Student: The target is a bacterial thioredoxin-dependent peroxiredoxin.

Target sequence: MPSESSPHPSQGDTAPDFTLPRDGGAQVNLSDYAGRSVVLYFYPRDDTPGCTTEALDFTAAAGDFAAAGAVVLGVSKDPVAKHDKFVAKRELGIALLSDEHGDVCERYGVWAEKQMYGKTYFGIQRTTFLIGPGGKIAQVWHKVKVPGHVDAVLAAAVAL

Starting nanobody: QVQLQESGGGLVQPGGSLRLSCAASGFSLRSYWMSWVRQAPGEGREWVSDIDHRYGLKFYADSVKGRFTIARDNVKNTLYLLMDSLKSDDTAVYYCARAEDDDSIRDPSPDVHWGQGTQVTVSS

Folding the sequences together gives this model.
């Protein structure tokens, strides 16, 4: 295999703890969700095509996730102000966390080398972690393709 | 058995208009991420426009924003690209594509289904 990004946590590992601001500015600690499932999804950038569709899919399913005892948290390197605009523009019903000043994307191993039409750059690889009520990663989806993804995550959350 | 067939290209003067069509078979357009991508001679592919798989949201490259419109006719199972105010820089082969997501188009995956392309030439 060619060059590797940082290793990421895998199924069975304790999810790395963090504190990040969300849309609206409040601080979110992952450890505050002990006893609940967490869907922690990482996406490249607010208000781009795939990221918009993914956020709308999670929003549409937010009630079903809640019924399954799960909360949905999205993470990108965008600042809180951009998250505020994205949430308002698209009427999103999920929390968006800002890793602008943090290292959570790096610690989760999702900050990786990417290509676009032959150009290389570093960015967030679309990745979803399902974290069980005990704080352990139950499942990881790497290099996510958005169509059908949220339905698969919901099914996994329901099955926990 | 997924097939995409583009048509509607041709020679046009700067400032002119064209409508490209992409007839799809073997799947329903409404359920998939659909894109237009173009390739000028001797250059790499350039993403032009998307329409998403569920909400009908439309996205455009900055270079075509305000001039091009993507549209989907689910009854005819046909994707369109309406091109106005054409410039010489728009000269390219235009491909219709079915992708799994926007990343697959921008860093092409083997899972992307491409049409054969239709030539658009903008020349005075």
């Amino acid at each position: 295999m060619p060059s590797e990004s940082s290793p990421h946590p895998s199924q069975g590992d304790t999810a790395p703890d963090f504190t990040l601001p969300r849309d609206g500015g409040a601080q979110v600690n992952l450890s505050d969700y002990a006893g609940r499932s967490v869907v922690l999804y990482f996406y490249p950038r607010d208000d781009t095509p795939g990221c918009t569709t993914e956020a709308l899919d999670f929003t549409a399913a937010a009630g079903d996730f809640a019924a399954a005892g799960a909360v949905v948290l999205g993470v990108s390197k965008d600042p809180v102000a951009k998250h505020d605009k994205f949430v308002a523009k698209r009427e999103l019903g999920i929390a968006l966390l800002s890793d602008e000043h943090g290292d959570v994307c790096e610690r989760y191993g999702v900050w990786a080398e990417k290509q676009m039409y032959g150009k290389t750059y570093f960015g967030i690889q679309r990745t979803t972690f399902l974290i069980g009520p005990g704080g352990k990663i139950a499942q990881v989806w790497h290099k996510v393709k958005v169509p059908g993804h949220v339905d698969a995550v919901l099914a996994a959350a329901v099955a926990l | 058995q997924v097939q995409l067939q583009e048509s509607g290209g041709g020679l046009v003067q700067p400032g002119g208009s064209l409508r490209l069509s992409c007839a799809a078979s073997g799947f329903s357009l409404r359920s998939y991420w659909m894109s237009w991508v173009r390739q000028a001679p001797g250059e790499g592919r350039e993403w032009v426009s998307d329409i998403d798989h569920r909400y009908g949201l439309k996205f455009y490259a900055d270079s075509v924003k305000g001039r091009f419109t993507i549209a989907r006719d689910n009854v005819k199972n046909t994707l369109y690209l309406l091109m106005d105010s054409l410039k010489s820089d728009d000269t390219a082969v235009y491909y219709c594509a079915r992708a799994e997501d926007d990343d697959s188009i921008r860093d092409p995956s083997p899972d992307v289904h491409w049409g054969q392309g239709t030539q658009v030439t903008v020349s005075s």

Where is the site?

Tutor: It spans the target's helical stretch from Pro49 to Asp57 and loops carrying Tyr117, Arg126 and Lys145. All structures and binding effects here are computed, not measured. Mutations are always in the nanobody, each step being compared with the baseline, the best design so far.

Student: Before I order tyrosine 55 to valine with phenylalanine 59 to methionine, does it hurt binding?

Tutor: Yes, predicted binding suffers badly. Tyr55 lies against target Thr53, Leu56 and Asp57, hydrogen-bonding to the last two, while Phe59 touches target Pro49. The variant has no reliable pose, and neither mutation can be singled out.

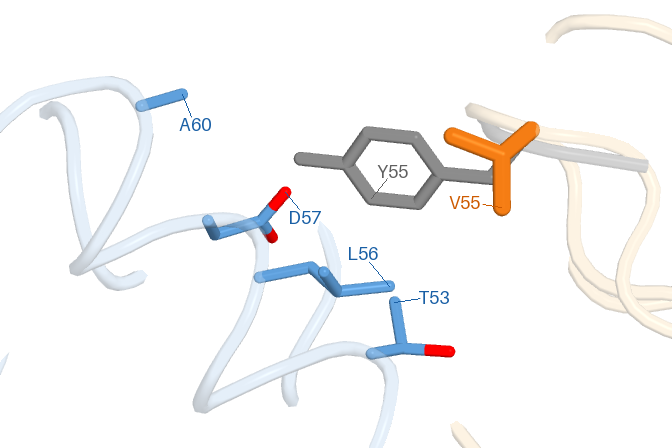
Tyrosine 55 to valine, overlaid on the earlier pose near Thr53, Leu56 and Asp57, with the old side chain gray, the new orange and target residues blue. These views use one predicted model apiece and draw its polar contacts as dashes; the text follows the consensus of the predictions, so the two can differ.

Student: Would serine 104 to aspartate with proline 108 to leucine compromise the hold?

Tutor: Unlikely; it is predicted to tighten, making this the baseline. A hydrogen bond to target Lys145 becomes a salt bridge, and leucine rests against target Tyr117, which proline only grazed. Either could help. Nanobody Asp101 also gains a hydrogen bond to target Val146's backbone, while nanobody Asp102 loses its bridge to target Arg126.

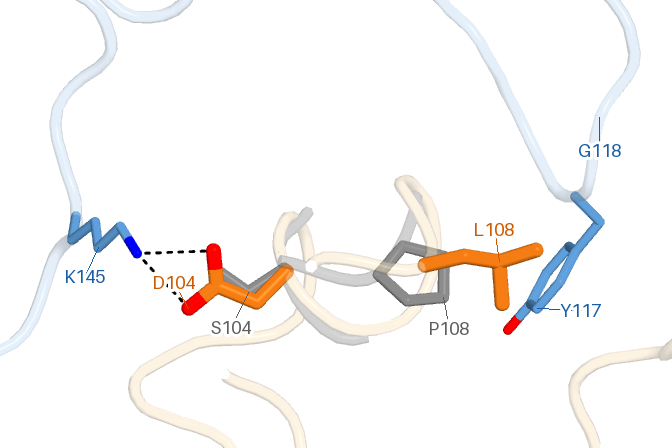
Serine 104 to aspartate and proline 108 to leucine, with target Tyr117 and Lys145.

Student: How does tyrosine 55 to histidine with leucine 57 to aspartate fare?

Tutor: Far worse in the predictions, with no dependable pose. Tyrosine's helix contacts may be missed, though the charge replacing Leu57, which skimmed the target, could also matter.

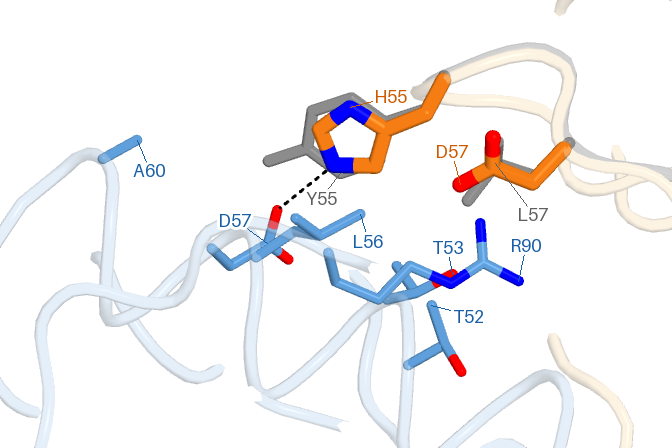
Tyrosine 55 to histidine and leucine 57 to aspartate, with target Leu56, Asp57 and Arg90.

Student: Does arginine 54 to lysine hurt binding?

Tutor: No, it is predicted to help, and it joins the baseline. Both positive side chains form a salt bridge with target Asp57, and nanobody Asp52 loses a hydrogen bond to target Thr53, so the contacts don't explain the gain.

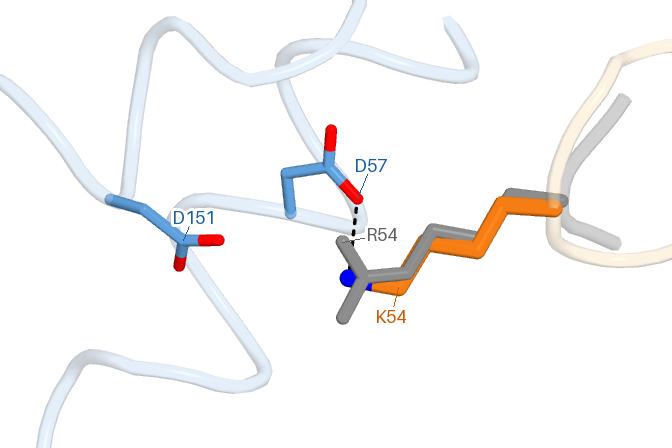
Arginine 54 to lysine, with target Asp57 and Asp151.

Student: Would phenylalanine 59 to valine with aspartate 102 to glutamine loosen the hold?

Tutor: Yes, severely, as modelled. Phe59 contacts target Pro49 and Thr52; Asp102 touches that proline and hydrogen-bonds to target Gly50's backbone. Without a trustworthy new pose, the cause stays open.

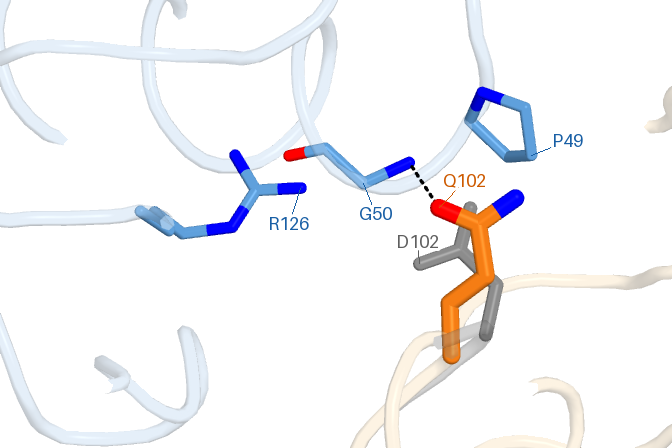
Aspartate 102 to glutamine, with target Pro49, Gly50 and Arg126.

Student: How does aspartate 102 to alanine compare with the baseline?

Tutor: It is predicted to fare better and is kept. Alanine gives up the Gly50 bond but still touches target Pro49, which nanobody Trp47 now also reaches. Perhaps that bond did not repay the cost of stripping water from a charged group.

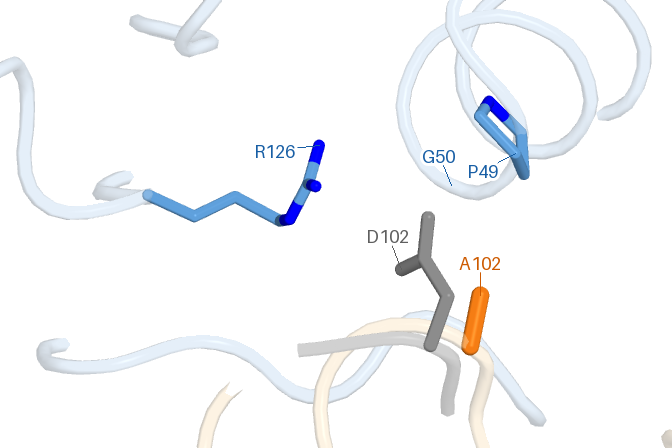
Aspartate 102 to alanine, with target Pro49, Gly50 and Arg126.

Student: Before I order aspartate 101 to lysine with aspartate 103 to asparagine, does binding suffer?

Tutor: Yes, predicted binding falls sharply, with no convincing pose. Asp101 lies against target Lys145 and Pro147, and Asp103 pairs with target Arg126. Removing two acids and adding a positive charge plausibly suits this basic patch poorly.

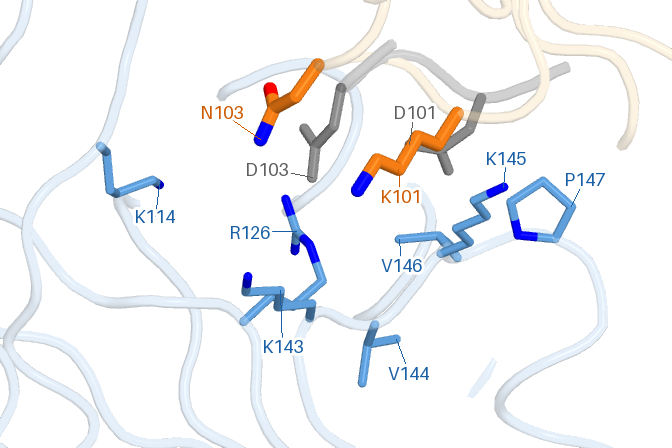
Aspartate 101 to lysine and aspartate 103 to asparagine, with target Arg126 and Lys145.

Student: Would tyrosine 55 to methionine compromise the hold?

Tutor: Yes, a much weaker hold is expected. Methionine still touches target Thr53 and Leu56 but loses the packing and hydrogen bonds with Asp57. Hydrophobic contact alone seems unable to replace the ring and its hydroxyl.

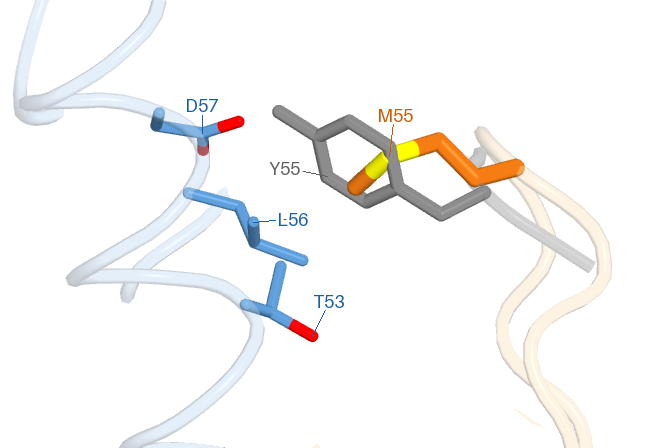
Tyrosine 55 to methionine, with target Thr53, Leu56 and Asp57.

Student: How does tryptophan 33 to histidine with arginine 106 to valine fare?

Tutor: Better by prediction, so both enter the baseline. Histidine largely surrenders tryptophan's contacts with target Pro49 and Thr53. Valine preserves packing against target Met116 and Tyr117 and a backbone hydrogen bond to the latter, while removing a positive charge near target Lys114. Nanobody Val37 and Ile105 also settle against Tyr117. Reduced repulsion may contribute, but neither mutation is tested alone.

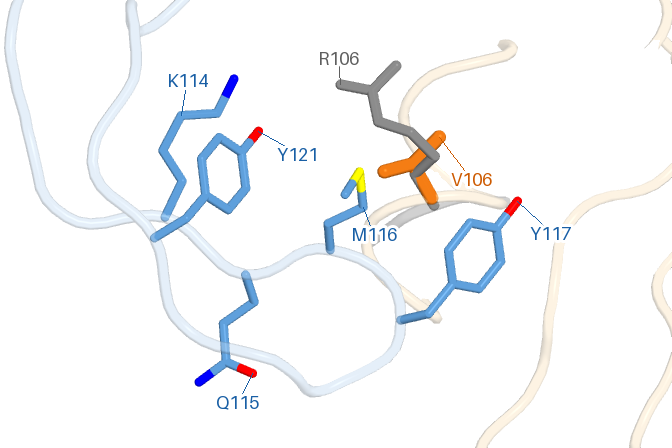
Arginine 106 to valine, with target Lys114, Met116 and Tyr117.

Student: Does aspartate 104 to glycine hurt binding?

Tutor: Yes, modelled binding suffers greatly. The salt bridge to target Lys145 disappears, and nanobody Val106 stops packing against target Tyr117. Glycine may also make this loop, CDR3, floppier.

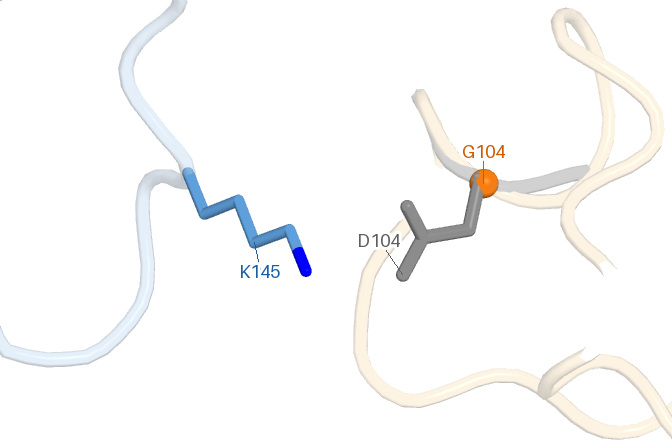
Aspartate 104 to glycine, with target Lys145.

Student: Would phenylalanine 59 to serine weaken the hold?

Tutor: Yes, the predicted loss is large. The ring covers target Thr48, Pro49 and Thr52, whereas serine reaches only the proline, and two contacts with target Tyr117 vanish elsewhere. This surface seems to need a broad side chain.

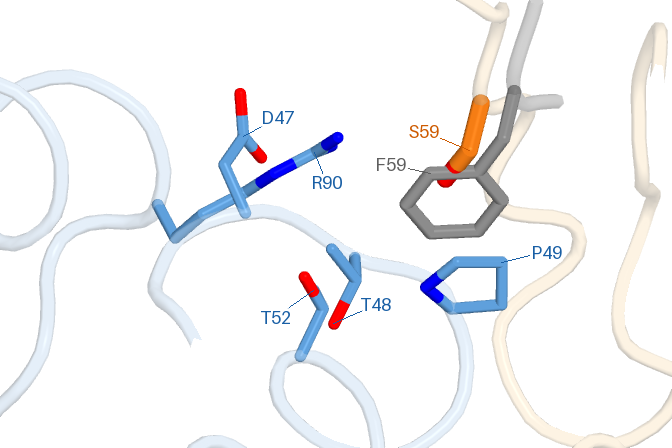
Phenylalanine 59 to serine, with target Thr48, Pro49 and Thr52.

Student: Briefly, how does aspartate 103 to leucine with isoleucine 105 to arginine fare?

Tutor: Far worse as computed, and the pose shifts. The bridge to target Arg126 goes, and residue 105 leaves target Tyr117 for target Thr48 and Arg45, where like charges may repel.

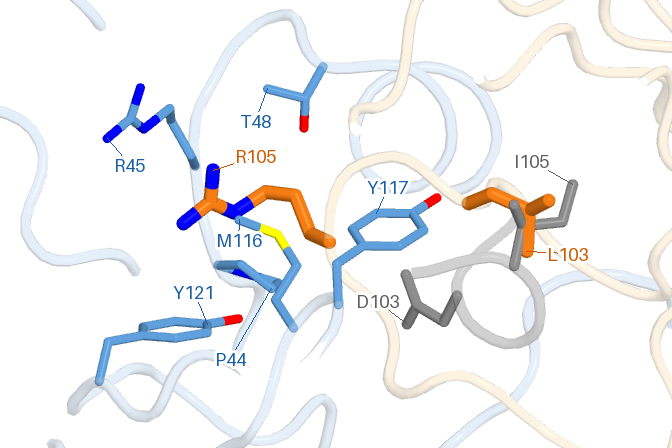
Aspartate 103 to leucine and isoleucine 105 to arginine, with the old binder overlaid on the new pose near target Arg45, Thr48 and Tyr117.

Student: Does aspartate 103 to leucine hurt by itself?

Tutor: Yes, predicted binding drops steeply. Leucine merely brushes target Arg126 and cannot pair with its charge. Isolating the mutation suggests this salt bridge matters in its own right.

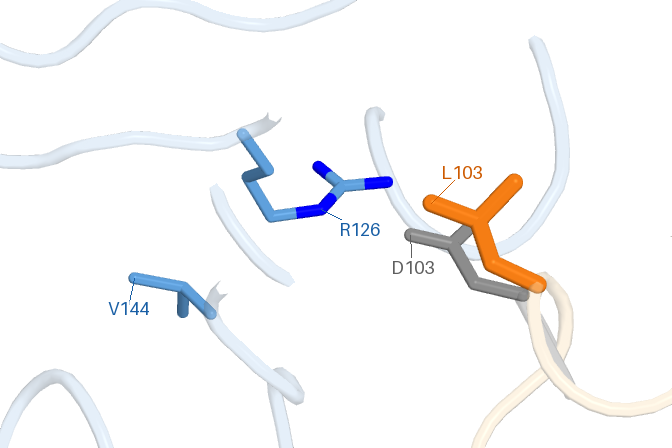
Aspartate 103 to leucine, with target Arg126 and Val144.

Student: Would aspartate 101 to glutamine with isoleucine 105 to phenylalanine compromise the hold?

Tutor: Yes, the expected hold is far weaker. Glutamine hydrogen-bonds to the backbone of target Val144 as well as Val146, but lacks aspartate's charge and Pro147 contact. Phenylalanine loses isoleucine's packing against target Tyr117. Either mutation could be responsible.

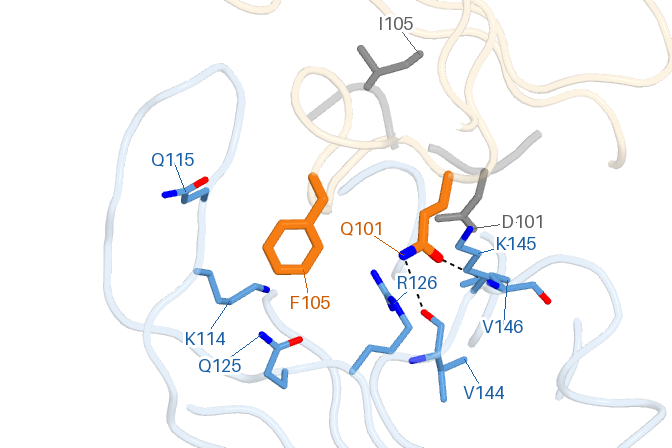
Aspartate 101 to glutamine and isoleucine 105 to phenylalanine, with target Val144, Lys145 and Val146.

Student: How does leucine 57 to arginine with aspartate 111 to glycine compare?

Tutor: It is predicted to fare far worse, with no settled pose. Leu57 only skims target Thr52, Leu56 and Arg90, and Asp111 hardly reaches target Lys145, so these contacts don't explain the drop.

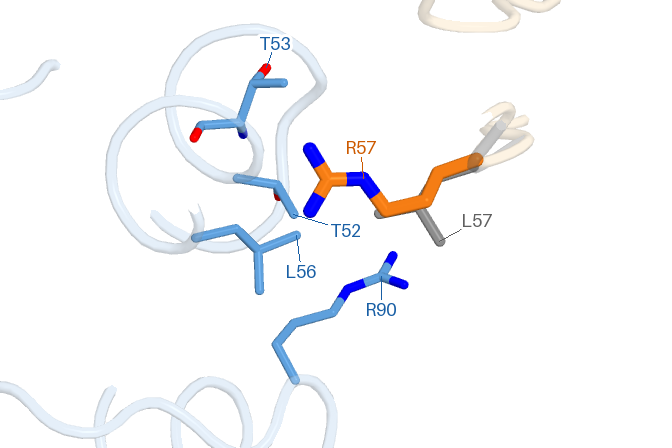
Leucine 57 to arginine, overlaid on the earlier pose near target Thr52, Leu56 and Arg90.

Student: Before aspartate 104 to tryptophan goes on the order sheet, does it hurt binding?

Tutor: Yes, heavily, according to the predictions. Tryptophan forfeits the bridge to target Lys145, and nanobody Asp101 and Val106 lose hydrogen bonds to the target's backbone. Nanobody Asp111 pairs with that lysine instead, apparently without compensating.

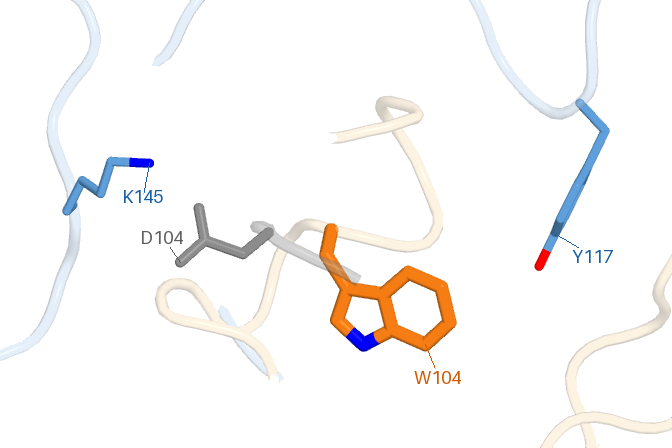
Aspartate 104 to tryptophan, with target Tyr117 and Lys145.

Student: Would aspartate 50 to isoleucine with tyrosine 55 to glutamine loosen the hold?

Tutor: Yes, the modelled hold weakens greatly. Residue 50 touches target Pro49 either way, but glutamine retains just a glancing contact with target Leu56. Losing tyrosine is the likelier cause, given the methionine step, though this pair cannot prove it.

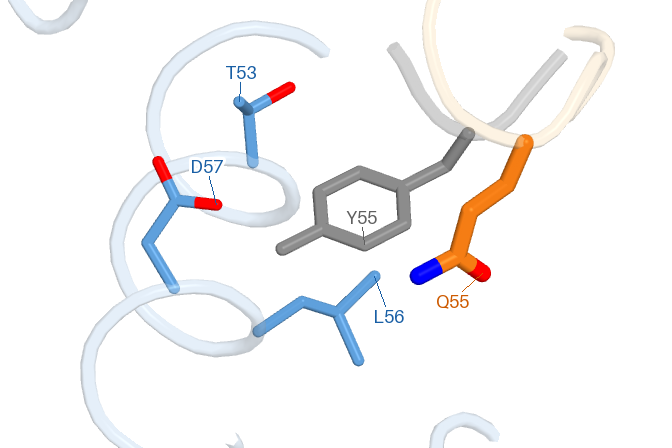
Tyrosine 55 to glutamine, with target Thr53, Leu56 and Asp57.

Student: Which design is best overall?

Tutor: The one carrying His33, Lys54, Ala102, Asp104, Val106 and Leu108. Its predicted binding is far better than the start's, with a confidently modelled interface.

Its sequence: QVQLQESGGGLVQPGGSLRLSCAASGFSLRSYHMSWVRQAPGEGREWVSDIDHKYGLKFYADSVKGRFTIARDNVKNTLYLLMDSLKSDDTAVYYCARAEDADDIVDLSPDVHWGQGTQVTVSS

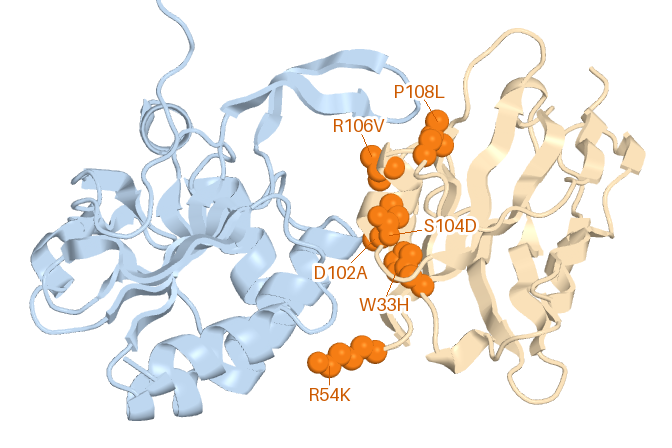
The final complex, target pale blue and binder pale orange, with side chains that differ from the start as orange spheres.

Student: What does this target want from a binder?

Tutor: Along the target's helix, the predictions favor tyrosine at nanobody position 55 for packing and hydrogen bonds, lysine at 54 opposite target Asp57, and phenylalanine at 59 with a small alanine at 102 around target Pro49. They favor aspartates at 103 and 104 facing target Arg126 and Lys145, and probably another at 101. Around target Tyr117, the preferred design gathers hydrophobic Val37, Trp47, Ile105, Val106 and Leu108, though their individual contributions are unresolved. The predictions discourage replacing Tyr55, shrinking Phe59 or removing those acids, and, more tentatively, placing positive charges beside the target's lysines and arginines.